A minibinder against a Roseobacteraceae ABM domain

The surface covered by this binder consists of two helices, the short loop between them and the start of a following strand. It belongs to an ABM domain-containing protein from Roseobacteraceae, and the binder is a helical chain of 84 residues. All structures and outcomes here come from a structure prediction model, so real binding may differ.

Target sequence: MFQSILVVRVHPGQGPDAMRIFRERGVLSECAEAIPSFIEGELRASVDDPDRICVLAKWRDVEGYYAWSTHPVRAAQLADIGHLVAETEMAEIFGPVFEG

Starting binder sequence: MSKEERELEEGVDVFLEIVERRAEEGVGAEDFSRELFYEYLEALKRMGKGLSEEFERKAERIRELLEEIFEEQERLREEERRRR

Predicted structure:
Amino acid sequence: MFQSILVVRVHPGQGPDAMRIFRERGVLSECAEAIPSFIEGELRASVDDPDRICVLAKWRDVEGYYAWSTHPVRAAQLADIGHLVAETEMAEIFGPVFEG
Amino acid sequence: MSKEERELEEGVDVFLEIVERRAEEGVGAEDFSRELFYEYLEALKRMGKGLSEEFERKAERIRELLEEIFEEQERLREEERRRR
């Protein structure tokens, strides 16, 4: 199982509205419908800065994560709501769980 | 053609159409995320390297259009700064 982290900054003061818009647009559910290896995801706002939003997602394999990066559904999401994002602060996928 | 290759071909087609429409319509200073659009383009170039000459031509066209769009955005932002 792999886990990705995406941290974006939206325009100043728009954090709560952006969270609502992302949820209503169905950004996670569309990914789940498009990519069989997508397990689940969640959106969280930073406690100290509501304009920073984190997307956490779990994947059965890394190939699904890369397939999503170029998926036509993701392109449509960027077109519809990408303007809300002022900056991408982090985007990375991490390997399998360490079972210590 | 594999499912992954079909999705890449569809991705570049959808994205090209999106970028063409934005270039035709024009953009406001804050209408467009440069980072997100270039990240999608770079993913297309990486995943679709060598897929076909047509795919690469479309990716290059997207790059050209994005450059025009972002030059226009920067011009608008500069105009806003001058008015202040």

The binder's first helix lies over the target's Thr70, Pro72, Ala75 and Ala79. Its third helix stretches from the target's Thr88 to Tyr66, with binder Tyr40 in the middle, lying against Ser69, Thr70, Arg74, Ala75 and Leu78 and hydrogen bonding to the backbone of Thr70 and His71. Each round edits the parent, the best design so far. Edited positions are always the binder's, and the residues they contact are the target's.

Round 1, Glu7→Leu/Ile18→Val/Glu68→Arg, is about as likely to bind as the parent, by the model. In the first helix, Leu7 settles against the target's His71 and Pro72, which glutamate only grazed. The shorter Val18 keeps Ala79 but gives up Ala75, now covered by binder Val14, and binder Arg22 loses its hydrogen bond to Ala79. Position 68, in the fourth helix, stays off the target. Gains and losses may cancel, and the parent stands.

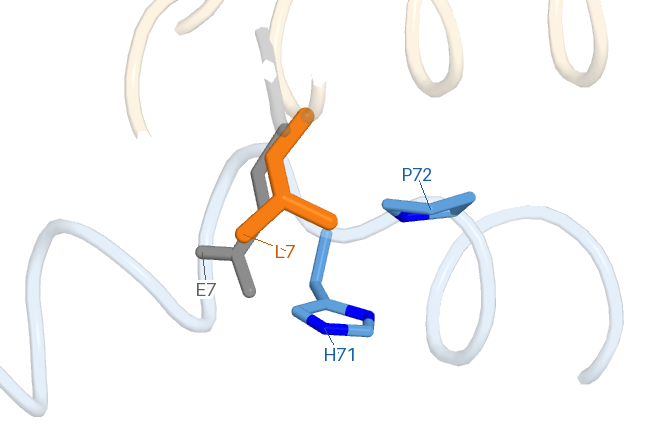
Glu7→Leu beside His71 and Pro72, with the old side chain gray, the new one orange and target residues blue. Here and below, any dashes link polar atoms that lie close in one sampled model; the text goes by what most predictions agree on, which may be fewer bonds.

Round 2 tries Glu7→Arg/Arg22→Glu/Ala43→Val, and the model finds binding far less likely. No reliable arrangement of the complex emerges. Glutamate cannot donate the hydrogen bond that Arg22 gave to the target's Ala79 backbone, and a branched valine may crowd Ser69 where alanine fitted, but neither cause is isolated.

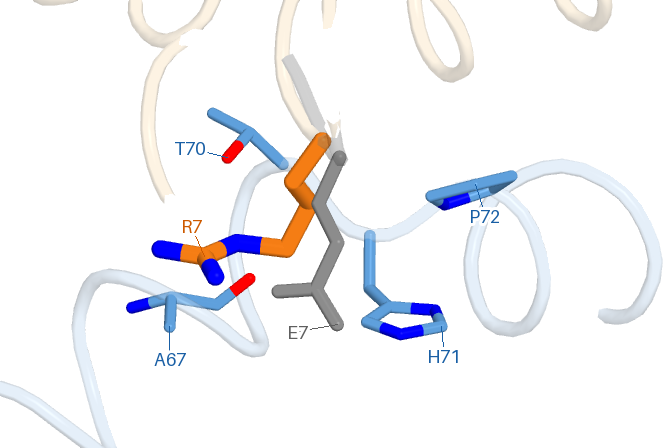
Glu7→Arg near the target's Ala67, Thr70, His71 and Pro72.

In round 3, Glu35→Ile/Glu39→Ile/Leu44→Ile makes predicted binding far less likely. The model cannot place this binder with confidence. All three edits fall in the third helix, where Glu35 bonded to the target's Thr88 backbone, Leu44 rested on Thr70 and Glu39 had no steady partner. Isoleucine's side chain cannot hydrogen bond, and its branching near the backbone suits a helix less well.

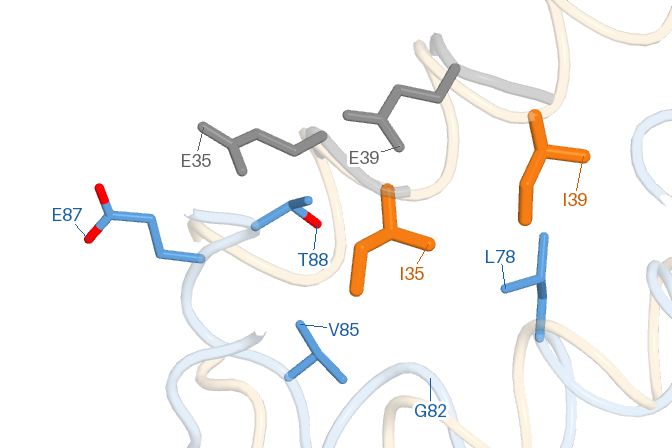
Glu35→Ile/Glu39→Ile, overlaid on the parent's pose, near the target's Val85, Glu87 and Thr88.

Glu10→Tyr/Phe37→Val, in round 4, is also far less likely to bind, by the model. Tyr10 meets the target's Pro72 as glutamate did, but Val37 no longer reaches Leu78. Along the same helix, binder Tyr40 loses Arg74 and Ala43 loses Ser69, suggesting that the phenyl ring helps seat it.

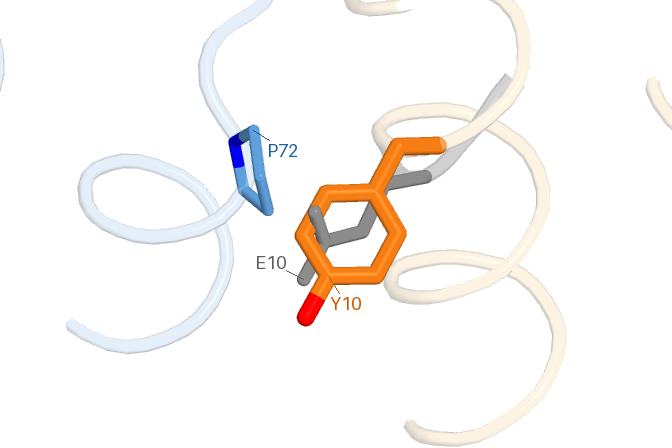
Glu10→Tyr beside the target's Pro72.

Round 5 brings Glu7→Arg/Glu35→Arg/Tyr40→Ala, and the modelled likelihood of binding drops steeply. The binder's position becomes uncertain. Alanine removes the ring and hydroxyl that engaged both target helices, a plausible cause, although two charge reversals accompany it.

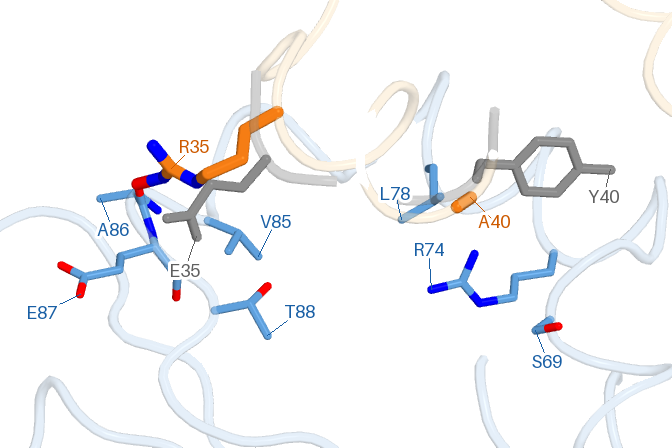
Tyr40→Ala/Glu35→Arg with the target's Ser69, Arg74, Leu78, Glu87 and Thr88.

With Leu8→Arg/Glu10→Asp in round 6, the model again rates binding far less likely. Asp10 still meets the target's Pro72, while Arg8 only skims Thr70, where leucine sat snugly. Threonine's methyl group probably prefers a nonpolar neighbor, though aspartate may also weaken the first helix.

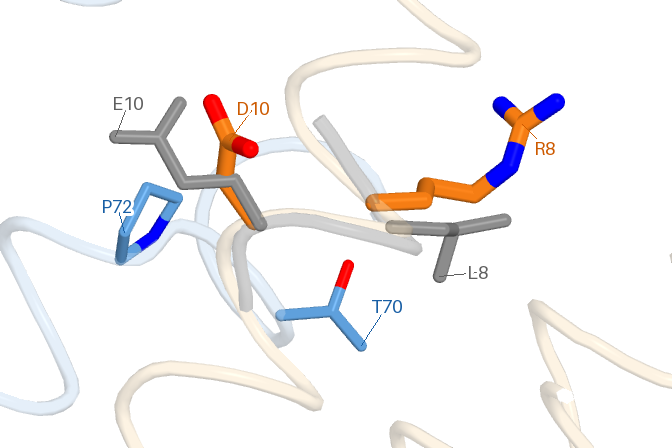
Leu8→Arg/Glu10→Asp beside the target's Thr70 and Pro72.

Round 7, Glu10→Val/Gly11→Phe/Tyr40→Gln, is predicted to be far less likely to bind. It yields no dependable complex. Gly11 lay just off the target's Thr70 and Pro72, perhaps leaving little room for a ring, and glutamine lacks the broad, flat face of Tyr40.

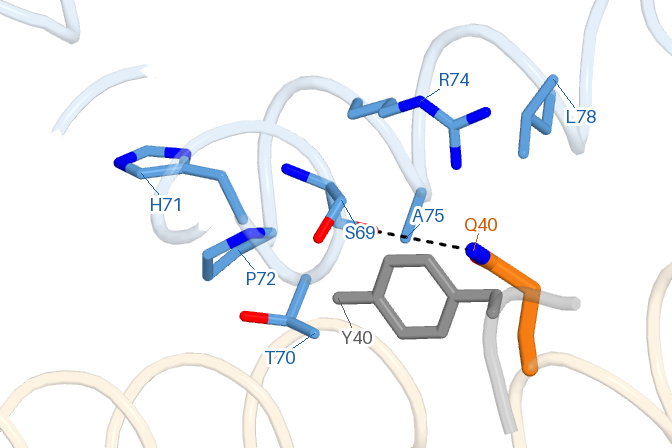
Tyr40→Gln among the target's Thr70, His71, Arg74, Ala75 and Leu78.

For round 8, Phe15→Leu/Ala43→Thr, the model gives a far lower chance of binding. Placement is again unresolved. Phe15 covered the target's Ala75 from the first helix, and leucine may fall short. Threonine, like valine earlier, puts a branch where Ala43 met Ser69.

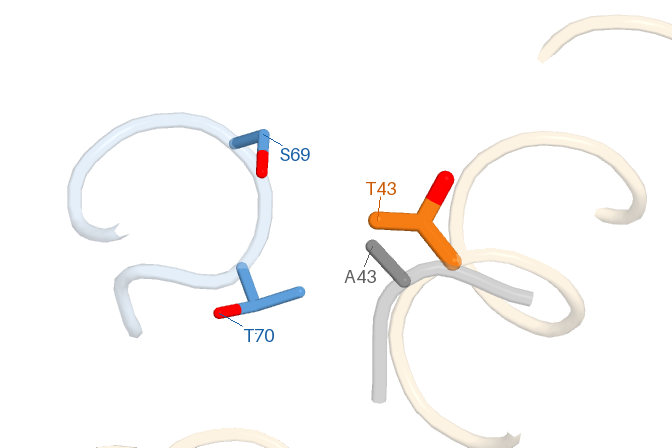
Ala43→Thr beside the target's Ser69 and Thr70.

Round 9 pairs Leu8→Val/Phe32→Lys, leaving the design far less likely to bind in the model. No trustworthy pose results. Valine shortens the reach toward the target's Thr70, and lysine puts a charge in a binder loop where phenylalanine only brushed His83. Either could be responsible.

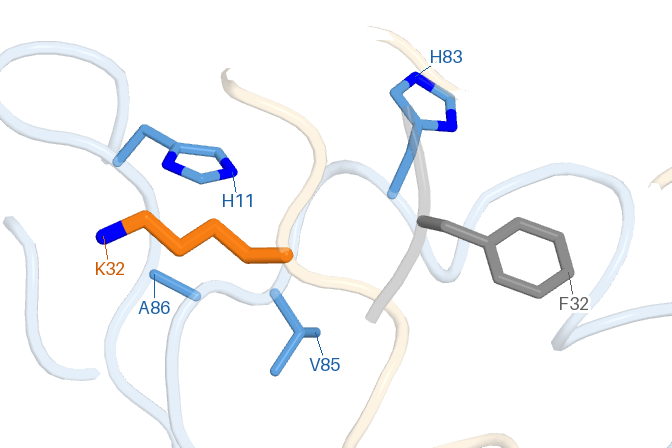
Phe32→Lys, overlaid on the parent's pose, near the target's His83, Val85 and Ala86.

The edits of round 10 are Glu7→Asn/Gly11→Tyr, and binding is computed to be far less likely. Asn7 leaves the target, while Tyr11 gains contact with Thr70, His71 and Pro72. Binder Phe37 picks up Ala79, but Leu8, Glu10 and Ile18 lose Thr70, Pro72 and Ala79 respectively. The new ring seems to prop the first helix away, so its own contacts come at its neighbors' expense.

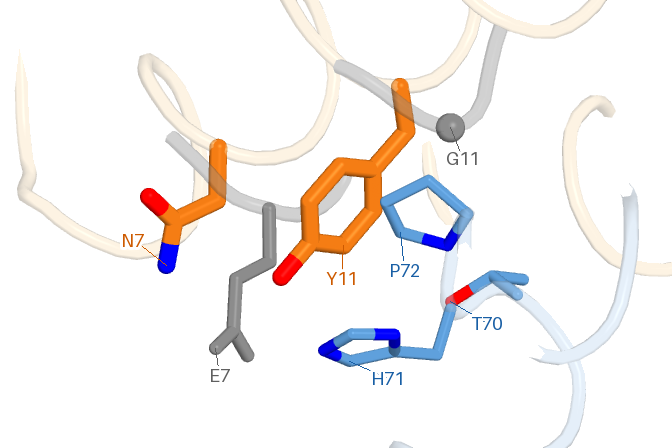
Glu7→Asn/Gly11→Tyr beside the target's Thr70, His71 and Pro72.

In round 11, Leu8→Tyr/Glu10→Asp/Glu39→Gln fares far worse on predicted likelihood of binding. The model settles on no clear pose. Tyrosine may be too bulky for leucine's place on the target's Thr70, but Asp10, shared with round 6, is also a suspect.

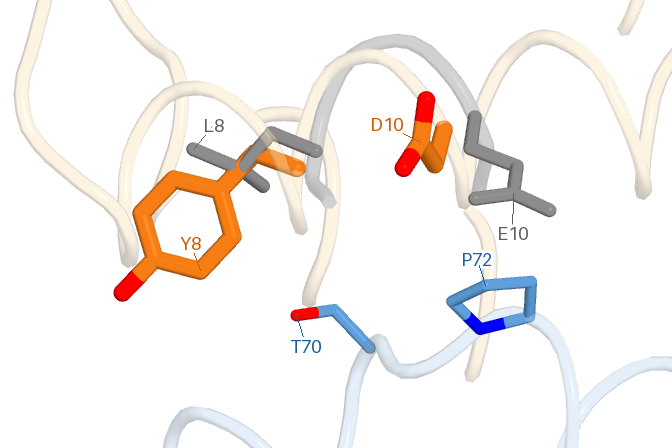
Leu8→Tyr/Glu10→Asp next to the target's Thr70 and Pro72.

Round 12 introduces Ile18→Gln/Ser33→Tyr, which the model considers far less likely to bind. Its docking is unreliable. Glutamine brings a polar amide to the target's nonpolar Ala75 and Ala79, and tyrosine adds bulk to the loop where Ser33 bonded to the Val85 backbone.

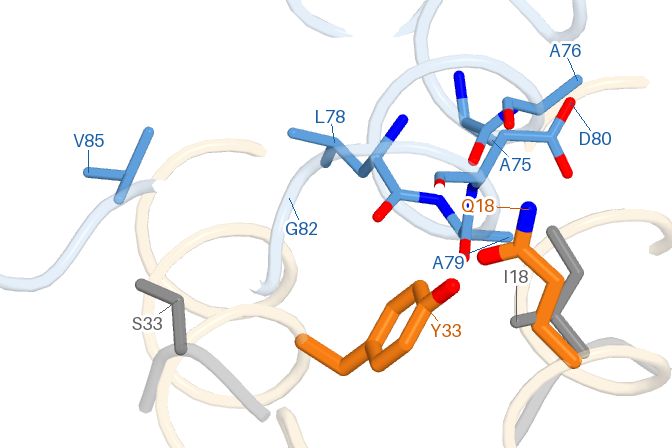
Ile18→Gln/Ser33→Tyr, overlaid on the parent's pose, near the target's Ala75, Ala79, Gly82 and Val85.

Arg22→Glu/Ser33→Met/Tyr40→Phe follows in round 13, and predicted binding becomes far less likely. Positions 22 and 33 lose their bonds to the target's backbone, and Phe40, lacking a hydroxyl, keeps only its contact with Thr70. The binder shifts: Glu7 now bonds to the target's His71, while Phe15 leaves Ala75 and Leu36 leaves Gly82 and Val85. The lost hydrogen bonds may together have held it in register.

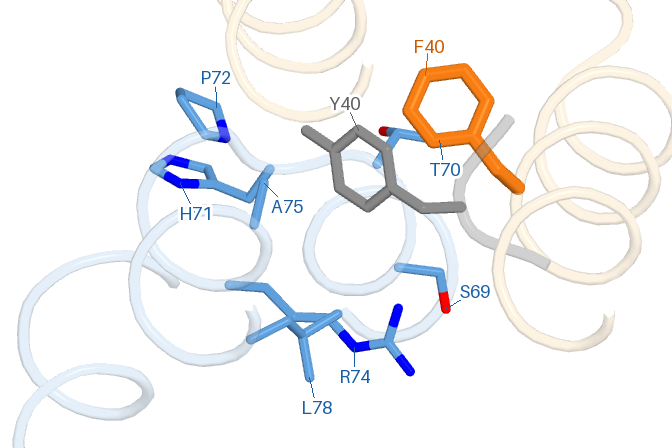
Tyr40→Phe among the target's Ser69, Thr70, His71, Arg74 and Leu78.

Round 14, Glu4→Arg/Glu35→Ser/Met47→Arg, is more likely to bind, by the model. Arg47, in the third helix, retains methionine's contact with the target's Tyr66 and Thr70, adds hydrogen bonds to Thr70 and the Tyr66 backbone, and forms a salt bridge with Glu63. Arginine suits such a site, having a nonpolar stem and a charged tip. Arg4 just reaches Glu63. Ser35 gives up Glu87 but bonds to both backbone and side chain of Thr88, which binder Glu39 now touches. The three edits share the credit and pass into the new parent.

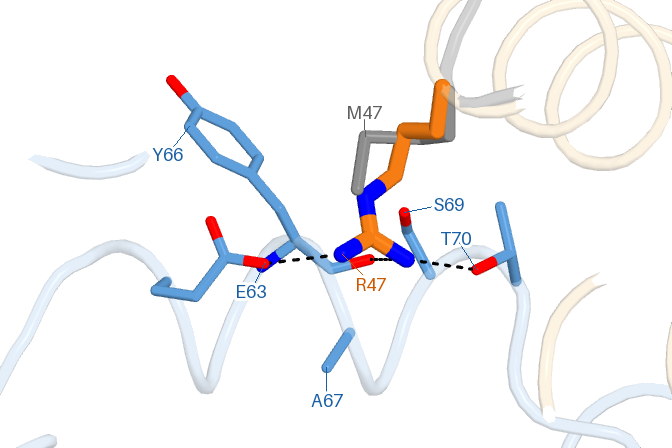
Met47→Arg with the target's Glu63, Tyr66 and Thr70.

Round 15 tests Leu8→Ser/Phe37→Trp, and the computed chance of binding falls far below the new parent's. Trp37 still rests on the target's Leu78, but Ser8 lets go of Thr70. Binder Glu10 loses Pro72, Tyr40 loses His71, and Ser35 loses its bond to the Thr88 side chain. A gap at position 8 or extra bulk at 37 could unsettle the fit.

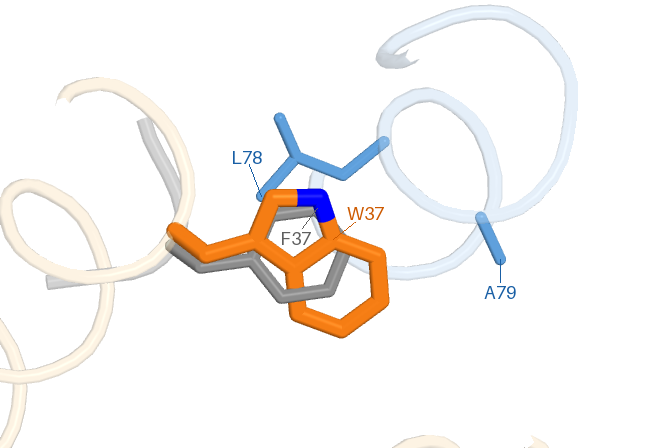
Phe37→Trp beside the target's Leu78 and Ala79.

With Leu8→Ala/Tyr40→Thr/Leu44→Gly, round 16 is far less likely to bind, according to the model. No convincing complex forms. All three original side chains gathered around the target's Thr70, so shrinking them probably hollows out the center of the interface.

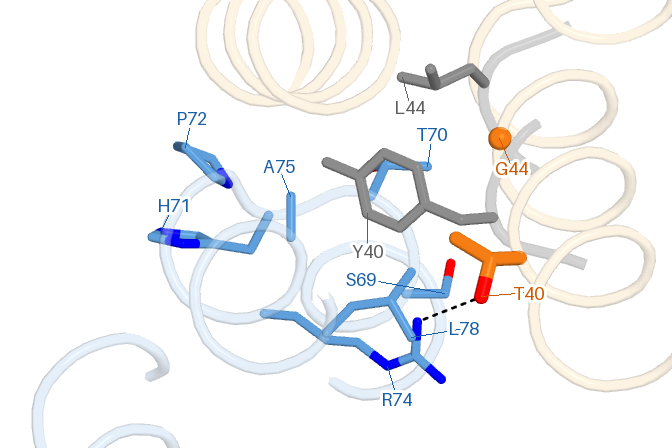
Tyr40→Thr/Leu44→Gly near the target's Ser69, Thr70, His71 and Arg74.

In round 17, Glu7→Leu/Phe32→Ile makes binding more likely in the model's view. Leu7 lies against the target's His71 ring, and Ile32 grazes His83, which phenylalanine did not steadily touch in this parent. Nonpolar cover for His71 is a reasonable explanation, although Leu7 brought no net gain with its companions in round 1. Both edits are carried forward.

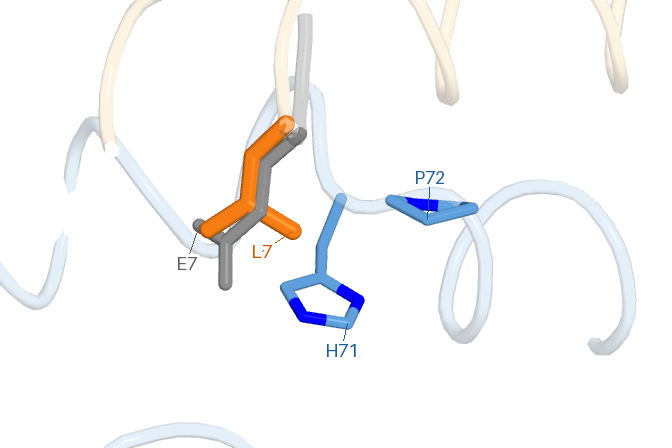
Glu7→Leu with the target's His71 and Pro72.

Round 18, Ile32→Val/Ser33→His/Ser35→Phe, is predicted to be less likely to bind. His33 preserves serine's contacts with the target's Val85, but Val32 slips off His83 and Phe35 loses the bond to Thr88. Binder Glu39 also loses its hydrogen bond to Thr88, and Tyr40 its contact with Arg74. This strand appears to favor a polar partner.

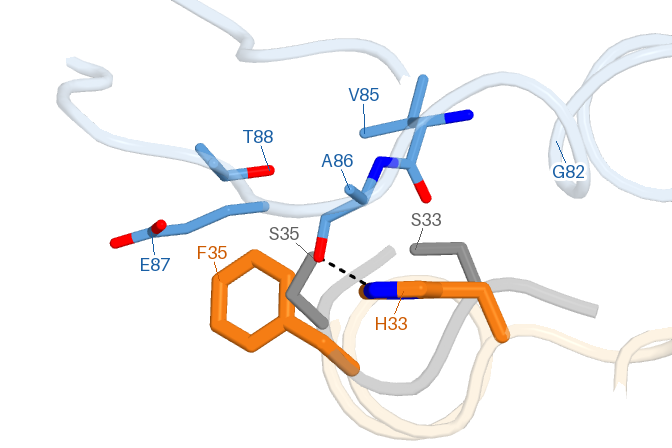
Ser33→His/Ser35→Phe near the target's Val85, Glu87 and Thr88.

After Leu7→His/Glu39→Asp/Arg47→Ala in round 19, the design is less likely to bind, by the model. His7 maintains contact with the target's His71, but the shorter Asp39 no longer bonds to Thr88, and Ala47 keeps only a glancing touch on Thr70. The salt bridges from binder Arg47 and Arg4 to Glu63 both vanish, as does Ser33's bond to Val85. Lost polar contacts at both ends of the site probably explain the decline.

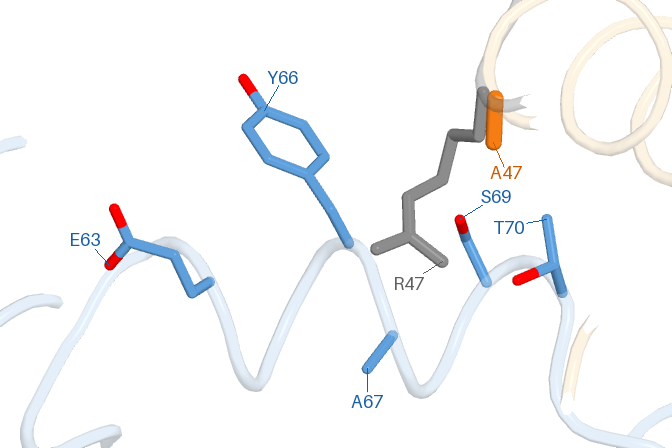
Arg47→Ala with the target's Glu63, Tyr66 and Thr70.

The best design overall comes from round 17 and carries Glu4→Arg/Glu7→Leu/Phe32→Ile/Glu35→Ser/Met47→Arg. The model is confident of its interface and rates it more likely to bind than the start.

Final binder sequence: MSKRERLLEEGVDVFLEIVERRAEEGVGAEDISRSLFYEYLEALKRRGKGLSEEFERKAERIRELLEEIFEEQERLREEERRRR

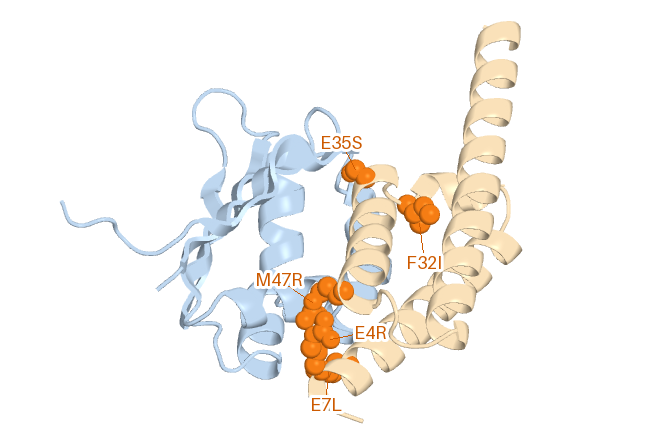
The final complex, with the target pale blue, the binder pale orange and side chains that differ from the start as orange spheres.

Because every round combines edits, preferences at single positions remain inferences. The predictions favor a center built on binder Tyr40, its ring spanning the target's two helices and its hydroxyl available to the backbone. Around it they favor nonpolar side chains: Leu8 and Leu44 on the target's Thr70, Leu7 on His71, Phe15 and Ile18 over Ala75 and Ala79, and Leu36 and Phe37 on Leu78. At the edges they favor polar ones, with binder Arg4 and Arg47 facing Glu63, Ser35 and Glu39 bonding to Thr88, and Arg22 and Ser33 reaching the backbone of Ala79 and Val85. The changes to avoid, by the model, are replacing Tyr40 or Leu8, adding bulk at Gly11 or Ala43, and removing the hydrogen bonds and salt bridges at the rim.